The binder covers a patch of a DUF5615 domain-containing protein from Lipacirellulaceae, where helical segments meet a strand and a loop. The patch mixes aromatic, charged and polar side chains with exposed backbone.

Target sequence: MKILLDENVTHDLRHEITGHDCETVAYRGWRGIKNGELLQFAAAEGFDALVTNDTNLPYQQSQRNLPIAVIVLKAPSNDFEDIRPLVPKLLAAPDDLPKCRVTVVA

Starting binder sequence: NKFMPKKDVRAAVINAIKAKRAKSPLARRRYVQEAVHIVAKALMDAGMDDLVEEVAKDLQDNPEQALLKLREQIRKKFDEEALKVFEKTAKELQ

The binder's second helix lies along target Y27 and G29, and its third runs past target H11, R14, A26 and R31. All structures here are computed, and each change in binding reflects how a predicted interface is rated, not a measurement. Each round modifies the working design, the best binder up to that point.

## Round 1

With R29→M, A56→G and K57→Q, the binder is predicted to grip the target far less well. No reliable complex emerges. Methionine cannot keep binder R29's salt bridge to target E37, and glycine removes the methyl group resting on target A26, possibly loosening the helix too.

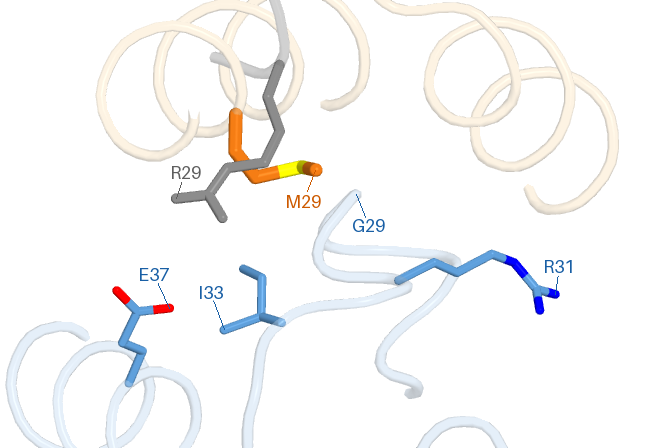
R29→M near target G29, R31, I33 and E37, with the old side chain gray, the new one orange and target residues blue. Only one of the repeated predictions is pictured each time, with dashes for its possible hydrogen bonds; the discussion ignores those that don't recur across predictions.

## Round 2

If R30→K, V36→L and E53→L go ahead, the working design is expected to remain much the better binder. The variant's placement is uncertain. Leucine cannot supply binder E53's hydrogen bond to target T24, and a longer side chain at 36 may crowd target G29.

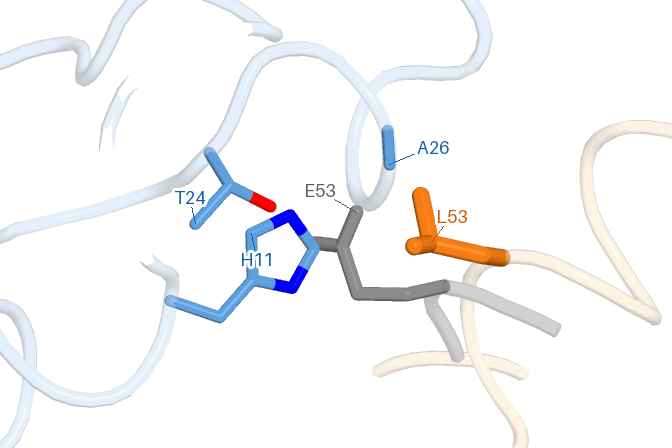
E53→L beside target H11, T24 and A26.

## Round 3

The effect of M44→W, G47→N and E53→D is a predicted improvement in target engagement. Where methionine touched only target Y27, tryptophan also reaches R14 and E23, plausibly because its broad ring covers more surface. Binder N47 makes no lasting contact, and the shorter D53 gives up the bond to target T24. Binder D49 gains a hydrogen bond to target H15, while V52 loses touch with Y27. All three changes carry forward, their separate contributions unresolved.

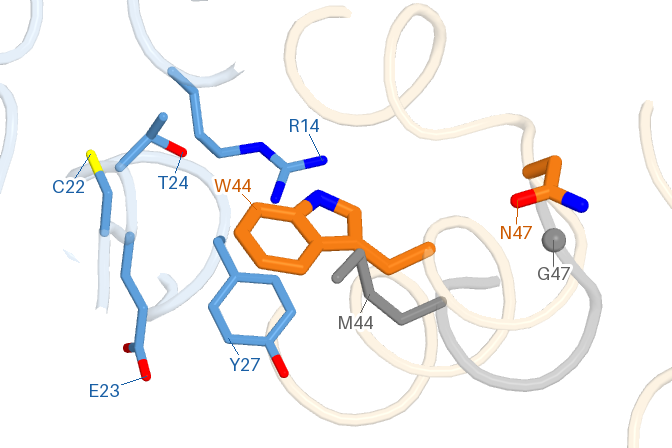
M44→W and G47→N with target R14, C22, E23, T24 and Y27.

## Round 4

If Q33→L, H37→L and A56→I are made, binding is likely to be far poorer. The binder relocates, with the new side chains against target P58, L66, C100 and V102. Leucine cannot reproduce binder H37's hydrogen bond to the backbone of target Y27, and the added hydrophobic surface may favor the other site.

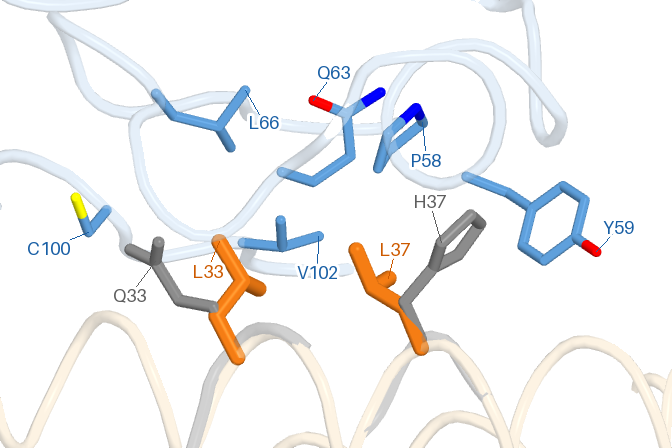
Q33→L and H37→L near target P58, Y59, L66 and V102, with the old binder laid onto the new pose.

## Round 5

With V36→T and V52→F, predicted binding weakens sharply. No dependable pose is found. The binder's valines sat against target G29 and A26, respectively, where a polar hydroxyl or a bulky ring may fit badly.

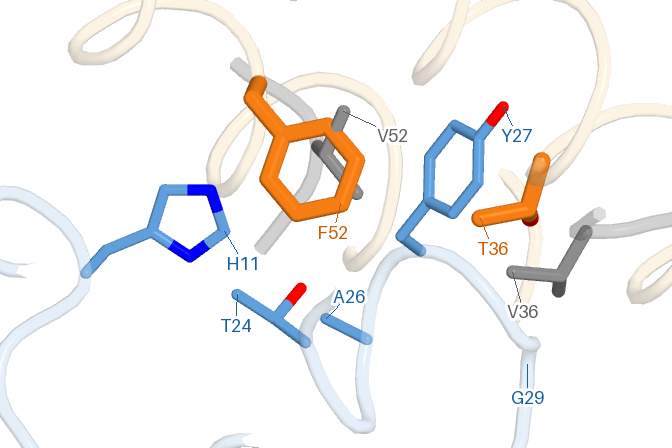
V36→T and V52→F with target H11, T24, A26, Y27 and G29.

## Round 6

The modeled complex suggests that Q33→E with K77→N tightens binding. Glutamate lies on target G29 and W30 just as glutamine did, and position 77 stays out of contact. The differences appear elsewhere: binder R30 takes over from R29 in pairing with target E37 and leans on target F41, while binder W44 gains a backbone hydrogen bond to target R14. The new negative charge might help orient the nearby arginines. Both changes are kept.

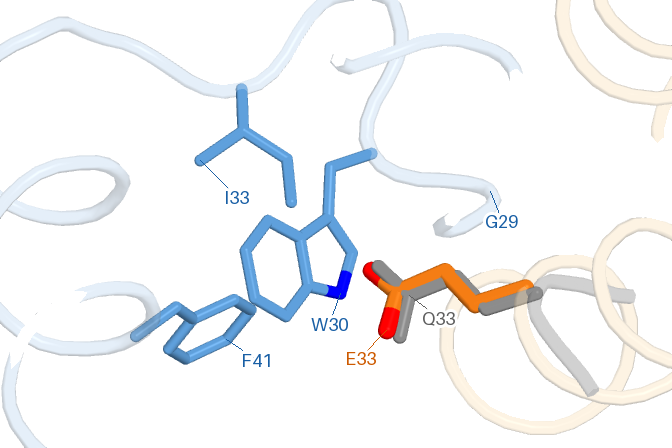
Q33→E among target G29, W30, I33 and F41.

## Round 7

With R30→F, N47→H and D53→Q, the modeled grip is far worse. The binder has no well-defined position. Phenylalanine cannot form a salt bridge with target E37. In the working design, binder N47 and D53 now hydrogen-bond to target R14 and H11, respectively, and longer replacements may miss these partners.

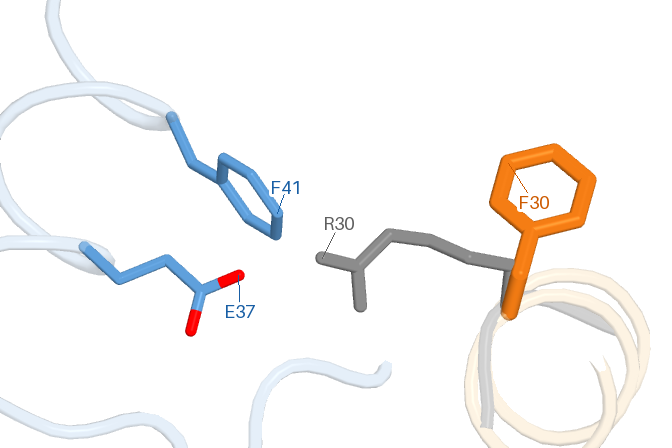
R30→F near target E37 and F41, with the variant laid onto the earlier pose.

## Round 8

If A40→V, D53→F and A56→F go ahead, the working design is predicted to stay well ahead. The variant finds no convincing fit. The binder's alanines rested on target Y27 and A26, so added bulk could hold the helices away, and phenylalanine at 53 cannot hydrogen-bond to target H11.

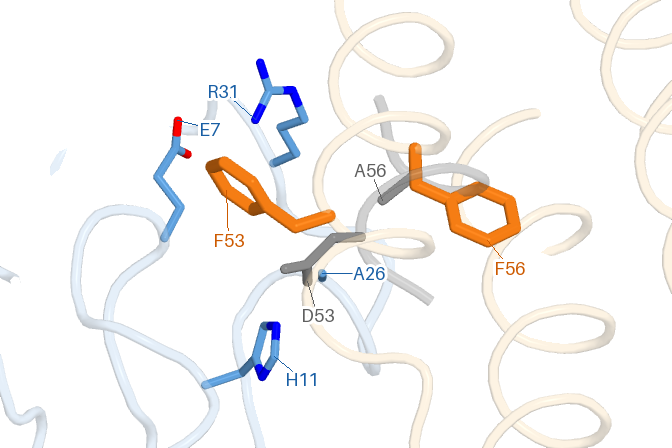
D53→F and A56→F near target E7, H11, A26 and R31, with the variant laid onto the earlier pose.

## Round 9

For V52→T with Q60→E, computed engagement is greatly reduced. The pose is unresolved. Binder Q60 hydrogen-bonded to the backbone of target G29 and R31, and glutamate, though similar in shape, lacks its amide donor. Threonine adds polarity where valine met target A26 and Y27.

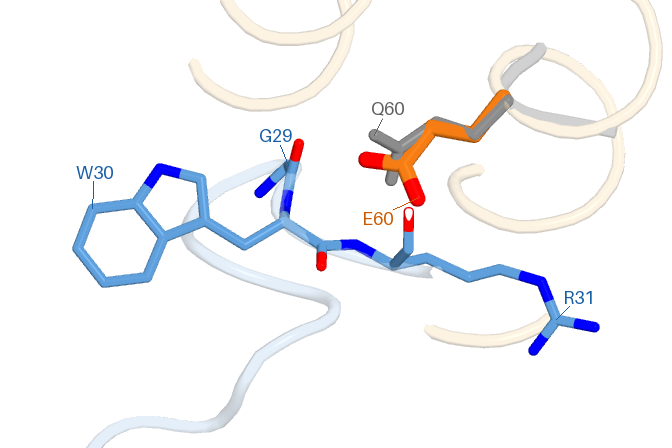
Q60→E near target G29, W30 and R31, with the variant laid onto the earlier pose.

## Round 10

If R30→L and W44→Y are made, binding is expected to be much poorer. No trustworthy arrangement results. Leucine forfeits the charge pairing with target E37, and tyrosine may not span target R14, E23, T24 and Y27 as tryptophan does.

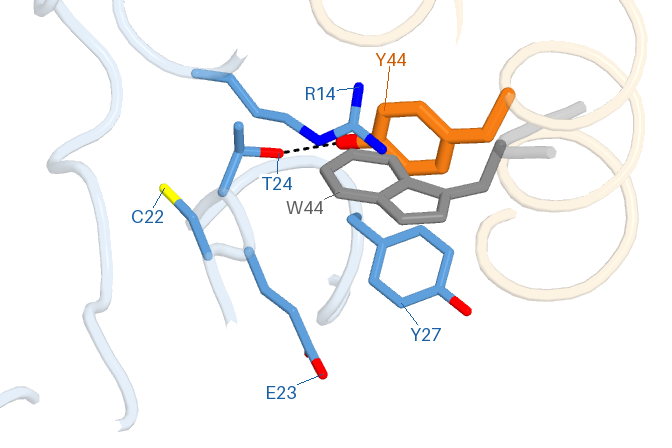
W44→Y with target R14, C22, E23, T24 and Y27.

## Round 11

With E33→D and Q60→K, modeled binding falls steeply. The binder adopts another pose, in which both new residues hydrogen-bond to target Y27 instead of lying along the G29–R31 loop. Aspartate may be too short to reach target W30, and lysine may be repelled by target R31.

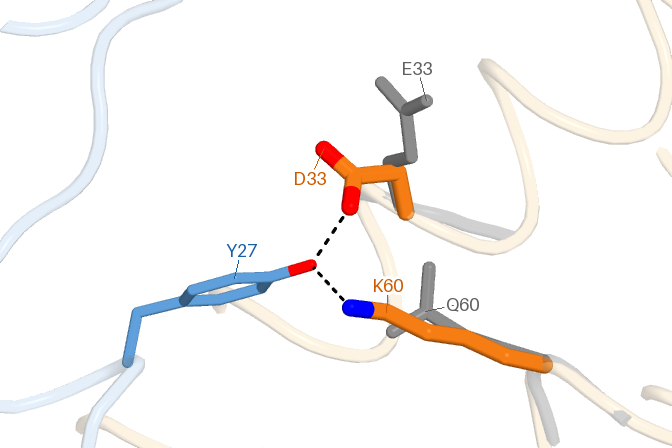
E33→D and Q60→K beside target Y27, with the old binder laid onto the new pose.

## Round 12

The modeling suggests that H37→N with W44→M loosens binding greatly. It yields no firm placement. Both changes remove rings that lay against target Y27. Methionine was compatible with the starting pose, so losing histidine, or the combination, may explain the lost fit.

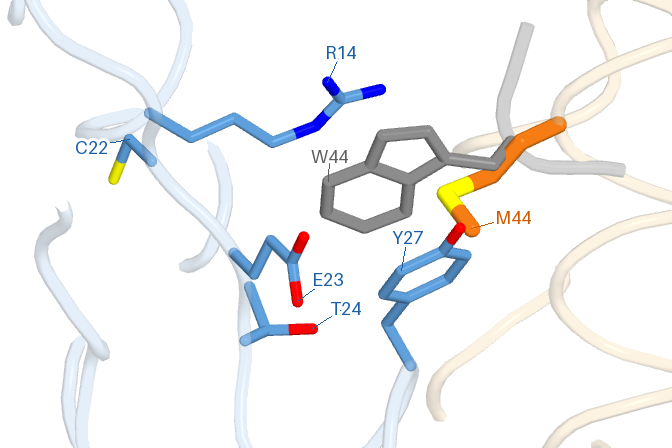
W44→M near target R14, E23, T24 and Y27, with the variant laid onto the earlier pose.

## Round 13

With R30→K and Q60→R, the predicted hold on the target is far weaker. The complex is again poorly defined. Lysine keeps the charge at 30 but lacks arginine's flat head, which may suit target E37 and F41. Arginine at 60 would bring bulk and like charge beside target R31.

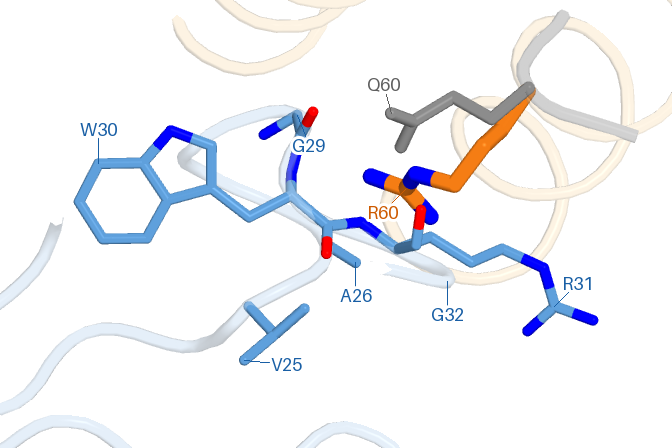
Q60→R near target A26, G29, W30 and R31, with the variant laid onto the earlier pose.

## Round 14

If K57→R and Q60→N go ahead, the working design is predicted to be outperformed. Binder R57 still lies against target R31, but without the close approach of like charges seen with lysine. The shorter N60 keeps the hydrogen bond to the target G29 backbone and loses that to R31, while binder D61 now nestles against R31. A better fit around this arginine may be responsible. Both changes join the working design.

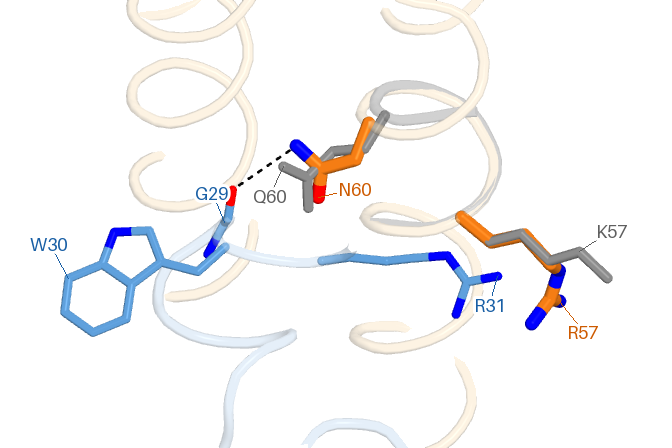
K57→R and Q60→N with target G29, W30 and R31.

## Round 15

Under E33→Q and N60→Q, computed engagement is reduced. Binder Q60 regains its bond to the target R31 backbone, but Q33 no longer touches target W30. Binder R30 leaves target E37 and F41, and R29 resumes the salt bridge. This reverses the switch in round 6, supporting a link between glutamate at 33 and the placement of R30.

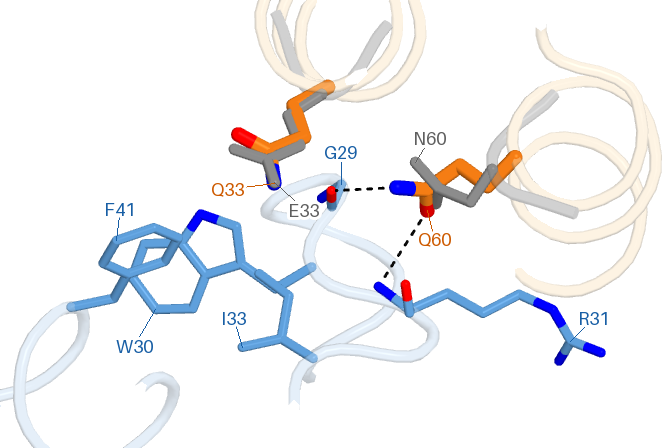
E33→Q and N60→Q with target G29, W30, R31, I33 and F41.

## Round 16

If E33→N and N60→Q are made, binding is likely to be far poorer. Binder N33 hydrogen-bonds to the target G29 backbone but misses W30. Binder R30 again loses target E37 and F41, this time without R29 stepping in, and A56 loses target R31. Only position 33 differs from round 15, so the shorter amide appears to cost more than glutamine.

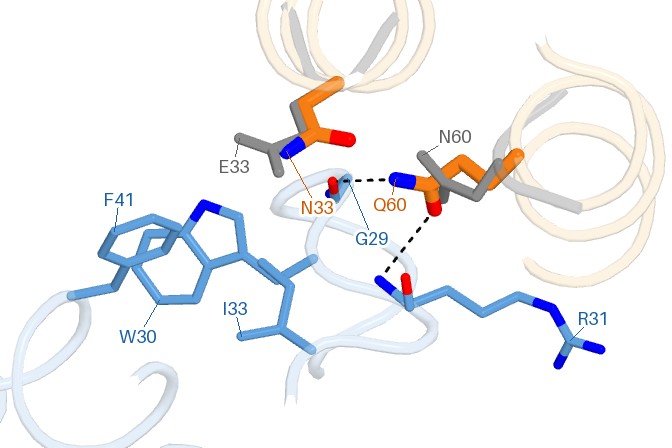
E33→N and N60→Q with target G29, W30, R31, I33 and F41.

## Round 17

With E33→M and D61→W, predicted binding weakens greatly. Methionine extends the contact to target I33 and F41, but tryptophan makes no stable contact where aspartate formed a salt bridge with target R31. Binder R29 again replaces R30 at target E37, and binder W44 and N47 lose their hydrogen bonds to target R14. The extra nonpolar contact apparently cannot offset these losses.

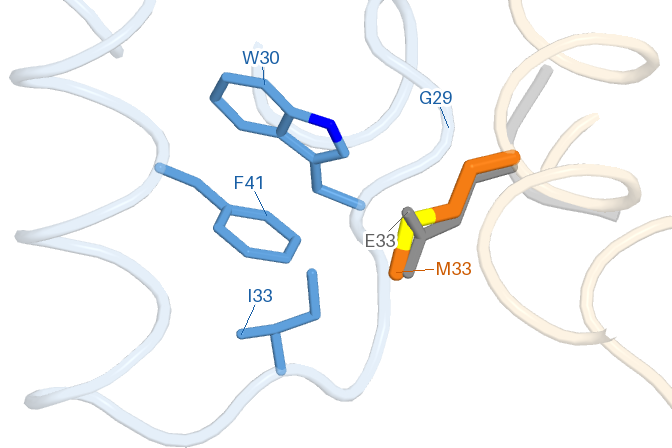
E33→M among target G29, W30, I33 and F41.

## Final design and target preferences

The round 14 design is the best overall, with a confidently modeled interface and far better predicted binding than the start. It carries Q33→E, M44→W, G47→N, E53→D, K57→R, Q60→N and K77→N.

Final binder sequence: NKFMPKKDVRAAVINAIKAKRAKSPLARRRYVEEAVHIVAKALWDANMDDLVDEVARDLNDNPEQALLKLREQIRKNFDEEALKVFEKTAKELQ

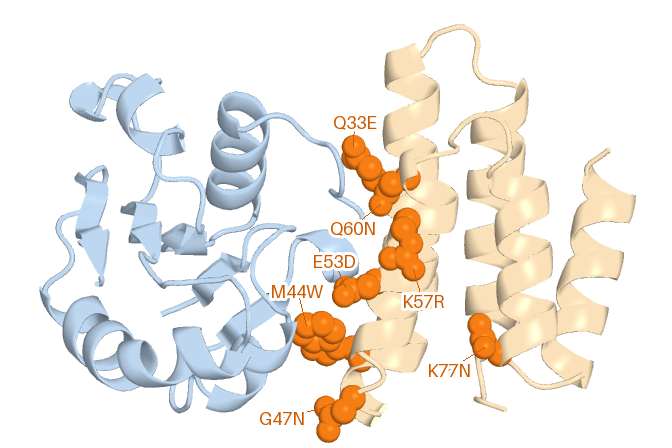
The final complex, with the target pale blue, the binder pale orange and side chains that differ from the start as orange spheres.

Because changes came in groups, most positional preferences are inferences. At the center, the predictions favor binder H37 and W44 around target Y27, with compact nonpolar residues at 36, 40, 52 and 56 against target A26, Y27 and G29. At one edge, they favor short polar or acidic side chains (binder N47, D49, D50 and D53) facing target H11, R14 and H15. At the other, they favor binder R30 at target E37 and F41, with glutamate at 33 on target G29 and W30. Around target R31, they favor arginine at 57, aspartate at 61 and a neutral amide at 60 that bonds to the loop backbone.

The predictions disfavor variants that enlarge the compact central residues, put a charge at 60, shorten or neutralize 33, or exchange salt-bridging and hydrogen-bonding side chains for hydrophobic ones.